A tryptophan set among arginines in an N-terminal loop is the most distinctive residue of this site on the target, a CdiI immunity protein domain-containing protein from Actinomycetes. The binder is a 91-residue helical minibinder. All structures and binding outcomes here are computed, and none has been checked by experiment.

Target sequence: MRNRCWAGLGRPGRSALDQVRLFLATLVADASGLDEVRANVARLAEVDPETVERGARALDDLLAAPPADGTLAWLVAWDANTVLDDDTSDTVAAQWLRELAEVLREVLAHVPGLSNKNV

Starting binder: SPPHRPIVDIMLDYFEKLKKLGTVEEFAREVLPIGKEMYEVLKYKVSEPAALYAVDDFVANVLRNRLGKSEEEIDRILDRFEELWREWRAQ

Predicted structure:
């Protein structure tokens, strides 16, 4: 189904990169670190676990098919507003994004009704 | 941009308001102010279509998963939200 809000405004971005950028802008950029991200995402998952699930899937898809060189480092620095030790390294950025994805999966594991066998 | 409350706080406040609404018009009227507030935070970070997608998707998720609304009822609410958004943009 196409985006109803966008019928007259054109196609919204649906790529893994666009989805990750939206997730970072909404839930990560304003947080002071992954501990605050965890707390905020846990609160959101109480009412909207689908946004968290989509974020985790978009991160996995992005990391499985990485974009052009430099893009992951840029994404973390600017879209996530996060300073890494080596802020030009896609390898360092990818590791941080994996850590973010692990945080999201941990939160989802504690939401009632999801596949969680080790709460 | 000027300081804003975190988007997660806007979304949780919006959930609390949505829990209290009983009509399609009331749901649509509550969605527009939240969409504007989220847009004001997001407009410097993502495109307008992406920002409105985030609002639209959050509302649909809450209505479906927490308020038990049918896809038909969700569509009616989002149709009304789209009308109000277009009217606001035309000013």
């Amino acid at each position: 189904m196409r985006n109803r809000c966008w019928a007259g405004l054109g196609r919204p971005g649906r790529s893994a990169l666009d989805q990750v950028r939206l997730f970072l802008a909404t839930l990560v950029a304003d947080a002071s670190g992954l501990d605050e991200v965890r707390a905020n995402v846990a609160r959101l998952a109480e009412v909207d676990p689908e946004t968290v699930e989509r974020g985790a899937r978009a991160l996995d898809d992005l990391l499985a098919a990485p974009p052009a060189d430099g893009t992951l480092a840029w994404l973390v620095a600017w879209d996530a507003n996060t300073v890494l030790d080596d802020d030009t390294s896609d390898t360092v950025a990818a590791q941080w994004l994996r850590e973010l994805a692990e945080v999201l999966r941990e939160v989802l594991a504690h939401v009632p009704g999801l596949s969680n066998k080790n709460v | 941009s000027p300081p804003h409350r975190p988007i997660v706080d806007i979304m949780l406040d919006y959930f609390e308001k949505l829990k209290k609404l009983g009509t399609v018009e009331e749901f649509a009227r509550e969605v527009l102010p939240i969409g504007k507030e989220m847009y004001e935070v997001l407009k410097y970070k993502v495109s307008e279509p992406a920002a409105l997608y985030a609002v639209d998707d959050f509302v649909a998720n809450v209505l479906r998963n927490r308020l038990g609304k049918s896809e038909e009822e969700i569509d009616r609410i989002l149709d009304r939200f789209e009308e109000l958004w277009r009217e606001w943009r035309a000013q």

Each variant is built on the best design so far, the incumbent, and compared with it. Substitutions are always in the binder.

L12N+N65L+E82D likely makes a far poorer binder than the starting design. Originally, Leu12 rests against the target's Arg43 and Val47, Asn65 hydrogen-bonds to its Glu50, and Glu82 reaches its Cys5 backbone. The variant cannot be placed reliably, so the blame cannot be divided.

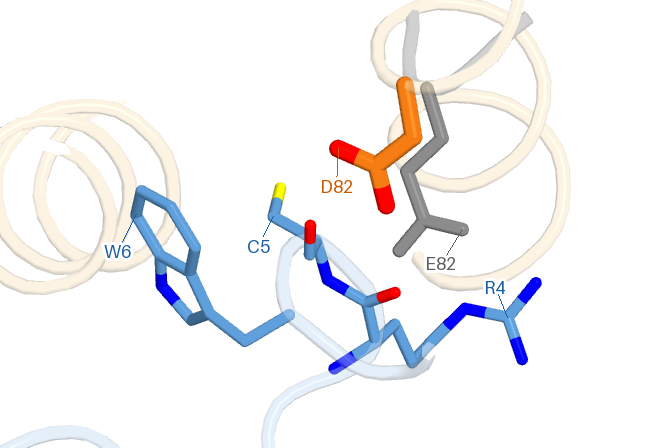
E82D, overlaid on the earlier pose, with the old side chain gray, the new one orange and target Arg4, Cys5 and Trp6 blue. The close-ups each come from a single predicted structure, whose polar contacts are dashed; the text follows the consensus of the predictions, so the two can differ.

My guess from the prediction is that I7P+Y53N+R66K weakens binding. Binder positions 7 and 66 keep their partners, but Asn53 in helix 3 trades the tyrosine's contacts with target Trp6 and Leu22 for Pro12. Lost aromatic packing is one suspect, and proline in helix 1 is another.

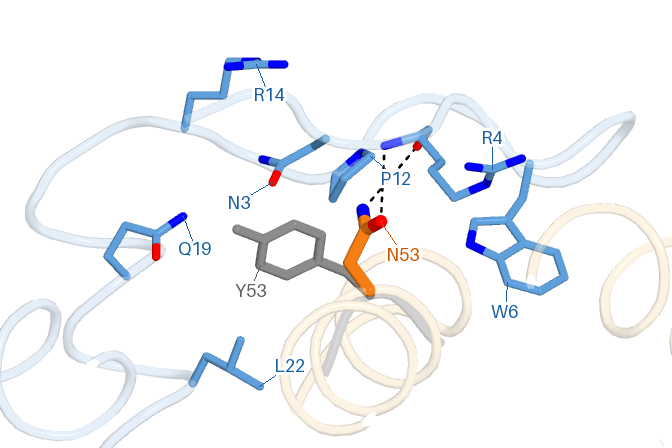
Y53N with target Trp6, Pro12 and Leu22.

In terms of predicted binding, Y53P is a large step backward. Proline only grazes target Trp6, Ala7 and Arg14. It also lacks a backbone NH, so it may disturb helix 3 besides giving up the ring's packing.

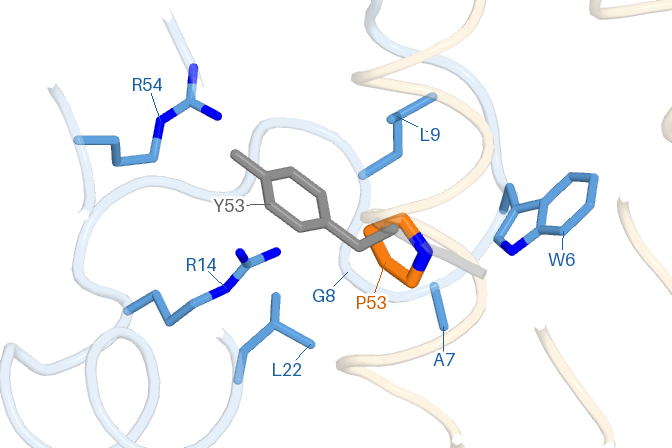
Y53P with target Trp6, Ala7, Arg14 and Leu22.

Relative to the incumbent, P49W+R64E+D75E is predicted to disfavor complex formation. The binder shifts, Trp49 finds no lasting partner, and Glu64 forfeits the salt bridge to target Glu50. Glu75 in helix 4 keeps the aspartate's charge but loses its hold on target Arg4.

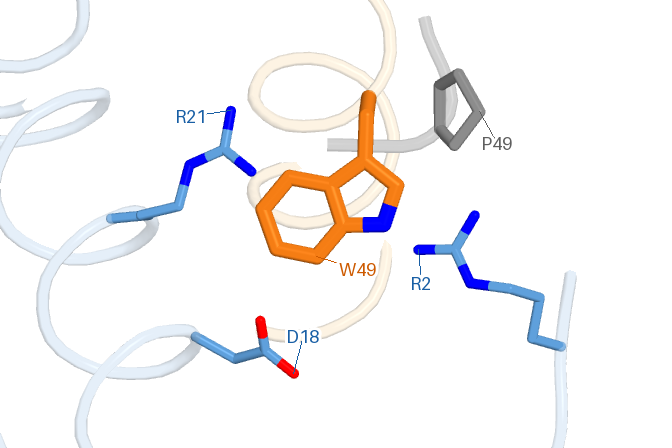
P49W, with the old binder overlaid on the new pose, and target Arg2, Asp18 and Arg21.

Here's the takeaway for M11K: predicted binding deteriorates sharply. Both side chains lie against target Leu44, so the contacts alone don't explain it. I suspect the cost of partly burying a charge on this hydrophobic face of helix 1.

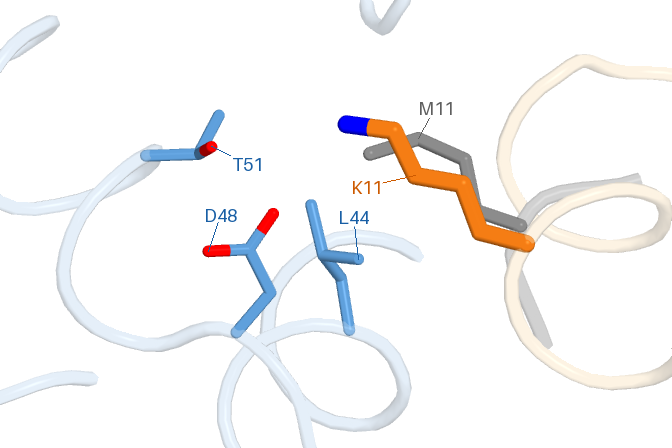
M11K with target Leu44, Asp48 and Thr51.

After L78Y, the binder is expected to bind much more loosely. Leu78 in helix 4 merely brushes target Arg4, and tyrosine makes no stable contact. Binder Asp75 also loses its salt bridge to that arginine, suggesting that the ring disrupts its neighbors.

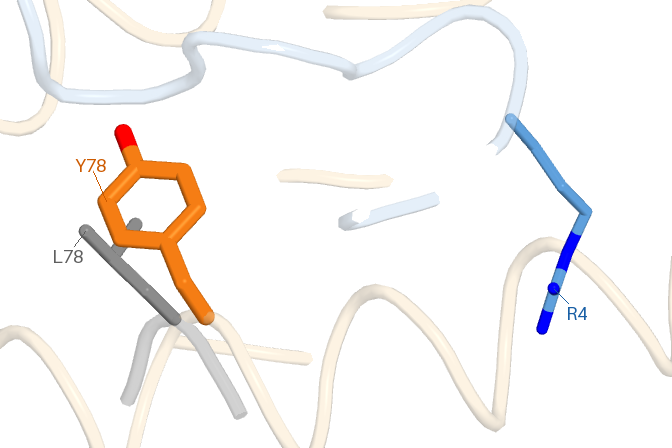
L78Y with target Arg4.

R64G likely gives a poorer binder than the incumbent. The salt bridge to target Glu50 disappears, and glycine may loosen helix 3. New contacts elsewhere with target Arg4 and Trp6 apparently don't compensate.

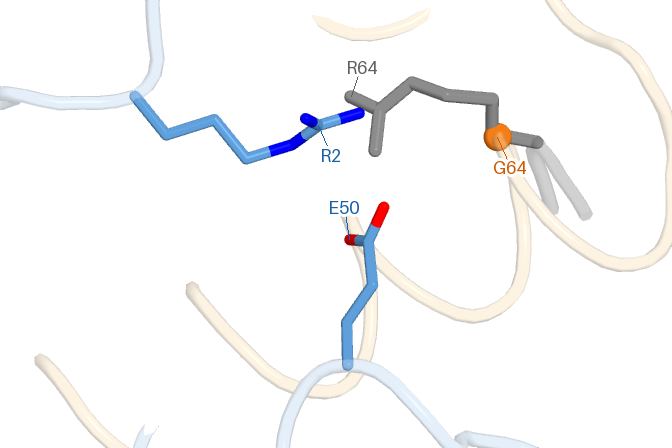
R64G with target Arg2 and Glu50.

My reading of the model is that Y53D+N61D strengthens binding. Asp53 gives up target Leu22 but hydrogen-bonds to the Trp6 backbone and lies against Arg14, where a negative charge should suit. Asp61 exchanges a hydrogen bond to target Asp48 for one to Thr51 and, despite that nearby acid, takes over the salt bridge to target Arg54 from binder Asp57. Either substitution could drive the gain, and both enter the new incumbent.

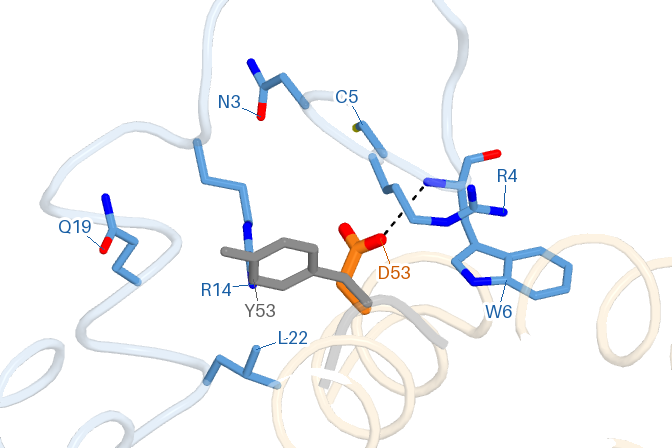
Y53D with target Trp6, Arg14 and Leu22.

For predicted binding, P6G+D61W+R64L is a major setback. No reliable pose emerges. Binder Pro6 and Arg64 hardly touch the target in the incumbent, so I suspect the bulky replacement of Asp61, which removes the partner of target Arg54, though nothing isolates it.

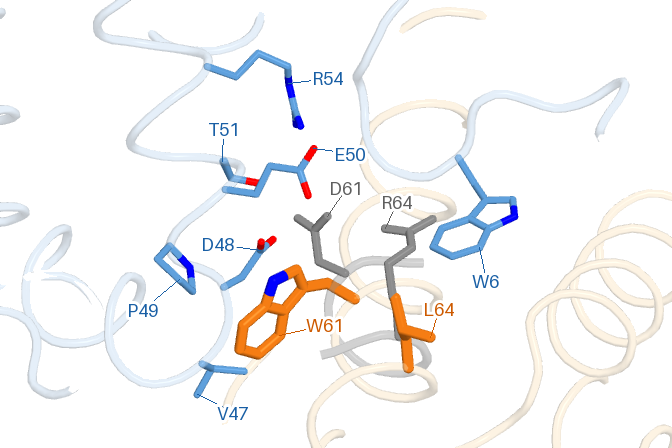
D61W+R64L with target Asp48, Glu50, Thr51 and Arg54.

Compared with the incumbent, L12I+A54L+E71D strongly disfavors the modelled complex. Ile12 keeps target Arg43 but moves from Val47 to Leu44, Leu54 meets target Leu22 just as alanine does, and position 71 loses only a faint contact. These modest changes don't explain so large a drop.

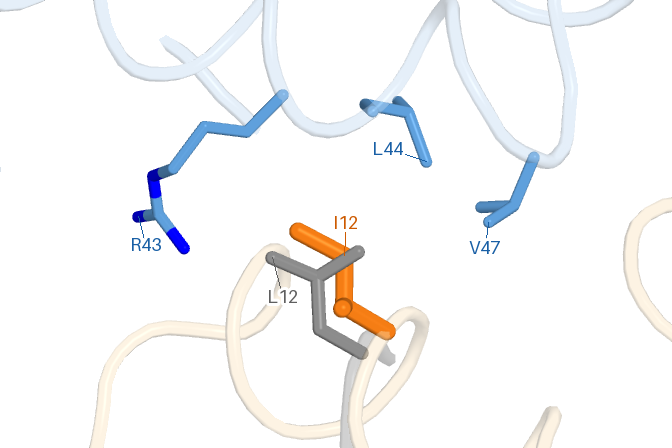
L12I with target Arg43, Leu44 and Val47.

The takeaway for A54F is that predicted binding improves. From helix 3, alanine reaches only target Leu22, whereas phenylalanine extends to Thr26 and Thr51 as well. The ring probably fills spare room between target helices, outweighing binder Asp61's lost hydrogen bond to target Thr51. Phe54 is carried forward.

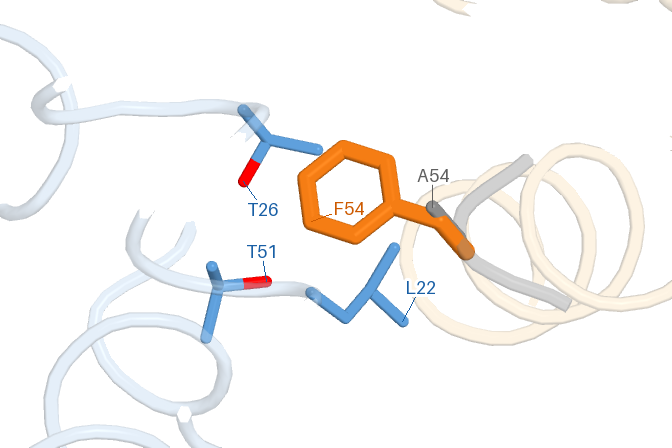
A54F with target Leu22, Thr26 and Thr51.

After M11W+F81W, the binder is predicted to hold on far more weakly. Trp11 adds target Thr26, Leu27 and Thr51 to methionine's Leu44 contact, but the binder shifts and its Leu42 and Lys45 leave target Ala25. Trp81 loses the phenylalanine's contact with target Trp6. Either ring may be too large.

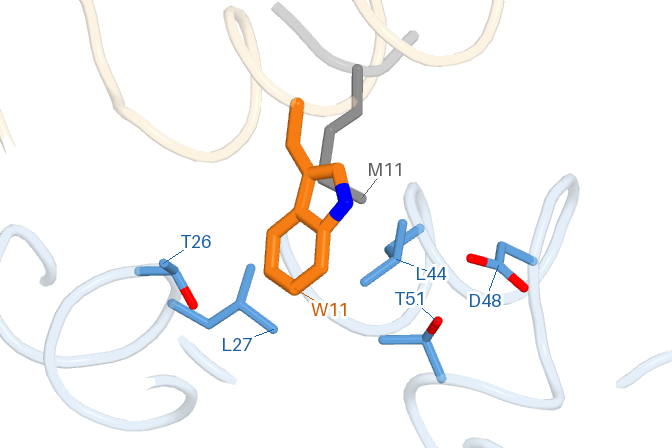
M11W with target Thr26, Leu27, Leu44 and Thr51.

F54M+R66A is likely a much poorer binder than the incumbent. Met54 retains target Leu22 and Thr26 but misses Thr51, while Ala66 cannot make the arginine's hydrogen bonds to the backbone of target Glu46 and Val47. Both losses may matter.

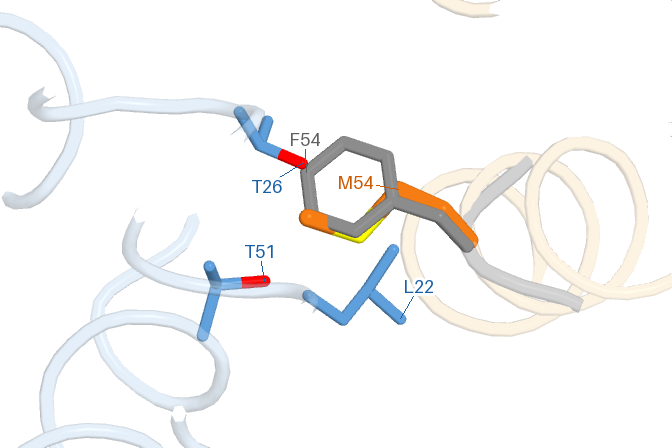
F54M with target Leu22, Thr26 and Thr51.

Going by the prediction, P49V+D75Q+F81L weakens binding. Neutral Gln75 loses the salt bridge and hydrogen bond to target Arg4, and binder positions 49 and 81 both let go of target Trp6. The pose shifts, plausibly because the target's N-terminal loop is less well held.

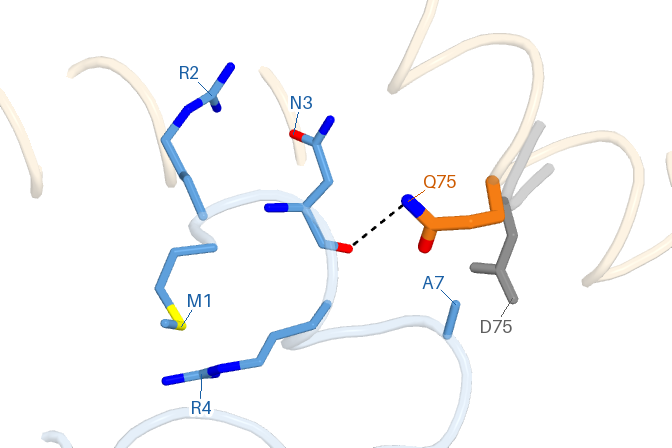
D75Q with target Arg2 and Arg4.

In terms of computed binding, G35A+P49D+D56E is an improvement over the incumbent and replaces it. Binder positions 49 and 56 give up target Trp6 for salt bridges: Asp49 to target Arg2, and Glu56 to Arg2 and Arg4. Binder Asp53 and Glu82 also pair with target Arg2, so charge complementarity is a plausible cause. Ala35 has no lasting target contact but might stabilize helix 2, and the contributions can't be separated.

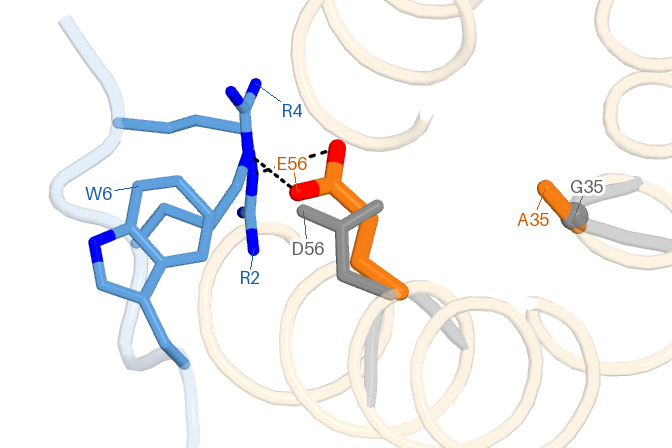
D56E+G35A with target Arg2, Arg4 and Trp6.

Relative to this incumbent, E56A+D61R+L78D is predicted to greatly disfavor binding. Ala56 drops its salt bridges, the pose moves, and binder Asp49 and Asp53 lose their pairing with target Arg2. Arg61 bridges to target Asp48 but faces the like charge of Arg54, while Asp78 simply rests on target Arg4 as leucine does.

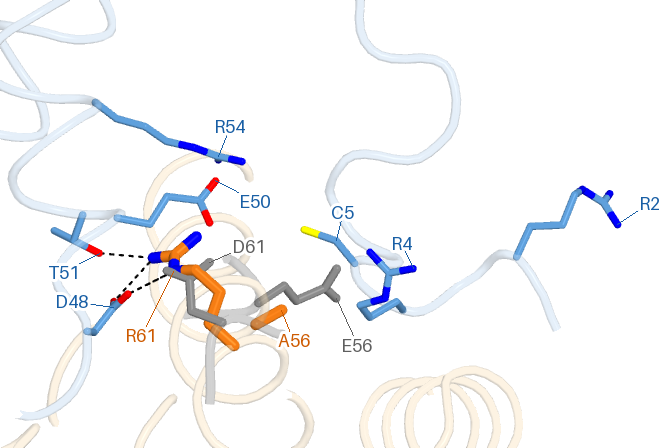
D61R+E56A with target Arg2, Arg4, Asp48 and Arg54.

As for L12T+L52W, expected binding deteriorates badly. The shorter Thr12 only skims target Arg43 and Val47, and Trp52 loses leucine's contact with target Arg2. Salt bridges from binder Glu56 to target Arg2 and from binder Asp75 to target Arg4 also vanish, so the damage may involve both packing and charge.

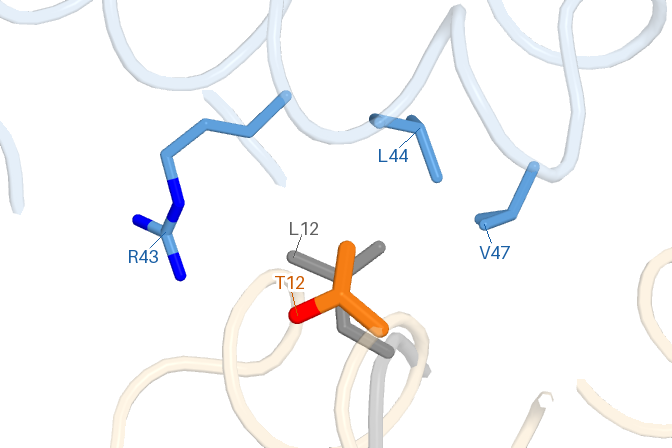
L12T with target Arg43, Leu44 and Val47.

The best design overall is G35A+P49D+Y53D+A54F+D56E+N61D, with a confidently modelled interface and far better predicted binding than the start.

Final binder: SPPHRPIVDIMLDYFEKLKKLGTVEEFAREVLPIAKEMYEVLKYKVSEDAALDFVEDFVADVLRNRLGKSEEEIDRILDRFEELWREWRAQ

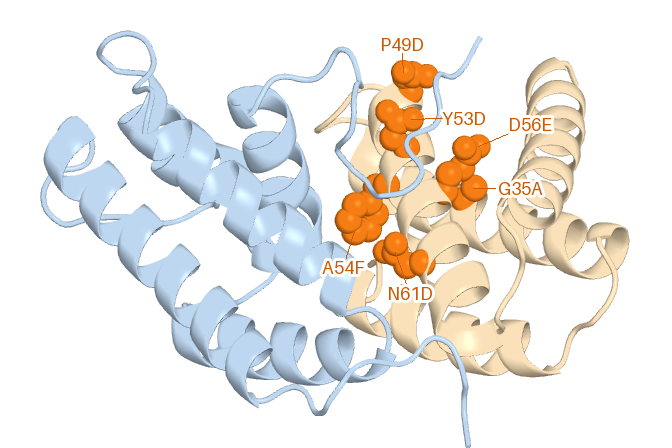
The final complex, with the target pale blue, the binder pale orange and side chains that differ from the start as orange spheres.

The predictions favor a binder that offers acids to the target's arginines and well-fitted hydrophobic side chains to its helices. Binder Asp49, Asp53, Glu56, Asp75, Asp79 and Glu82 surround target Arg2, Arg4 and Arg14, and binder Asp61 pairs with target Arg54. Phenylalanine at binder position 54, against target Leu22, Thr26 and Thr51, is the only gain traced to a single substitution. The favored designs also keep Met11 and Leu12 on the target's Arg43, Leu44 and Val47 patch, with binder Arg66 bonding to the adjoining backbone.

They disfavor lysine at binder position 11, proline at 53, glycine at 64 and tyrosine at 78. With less certainty, because the substitutions come in groups, they also argue against replacing Leu12, removing the acids that face the target's arginines, or crowding the interface with tryptophans.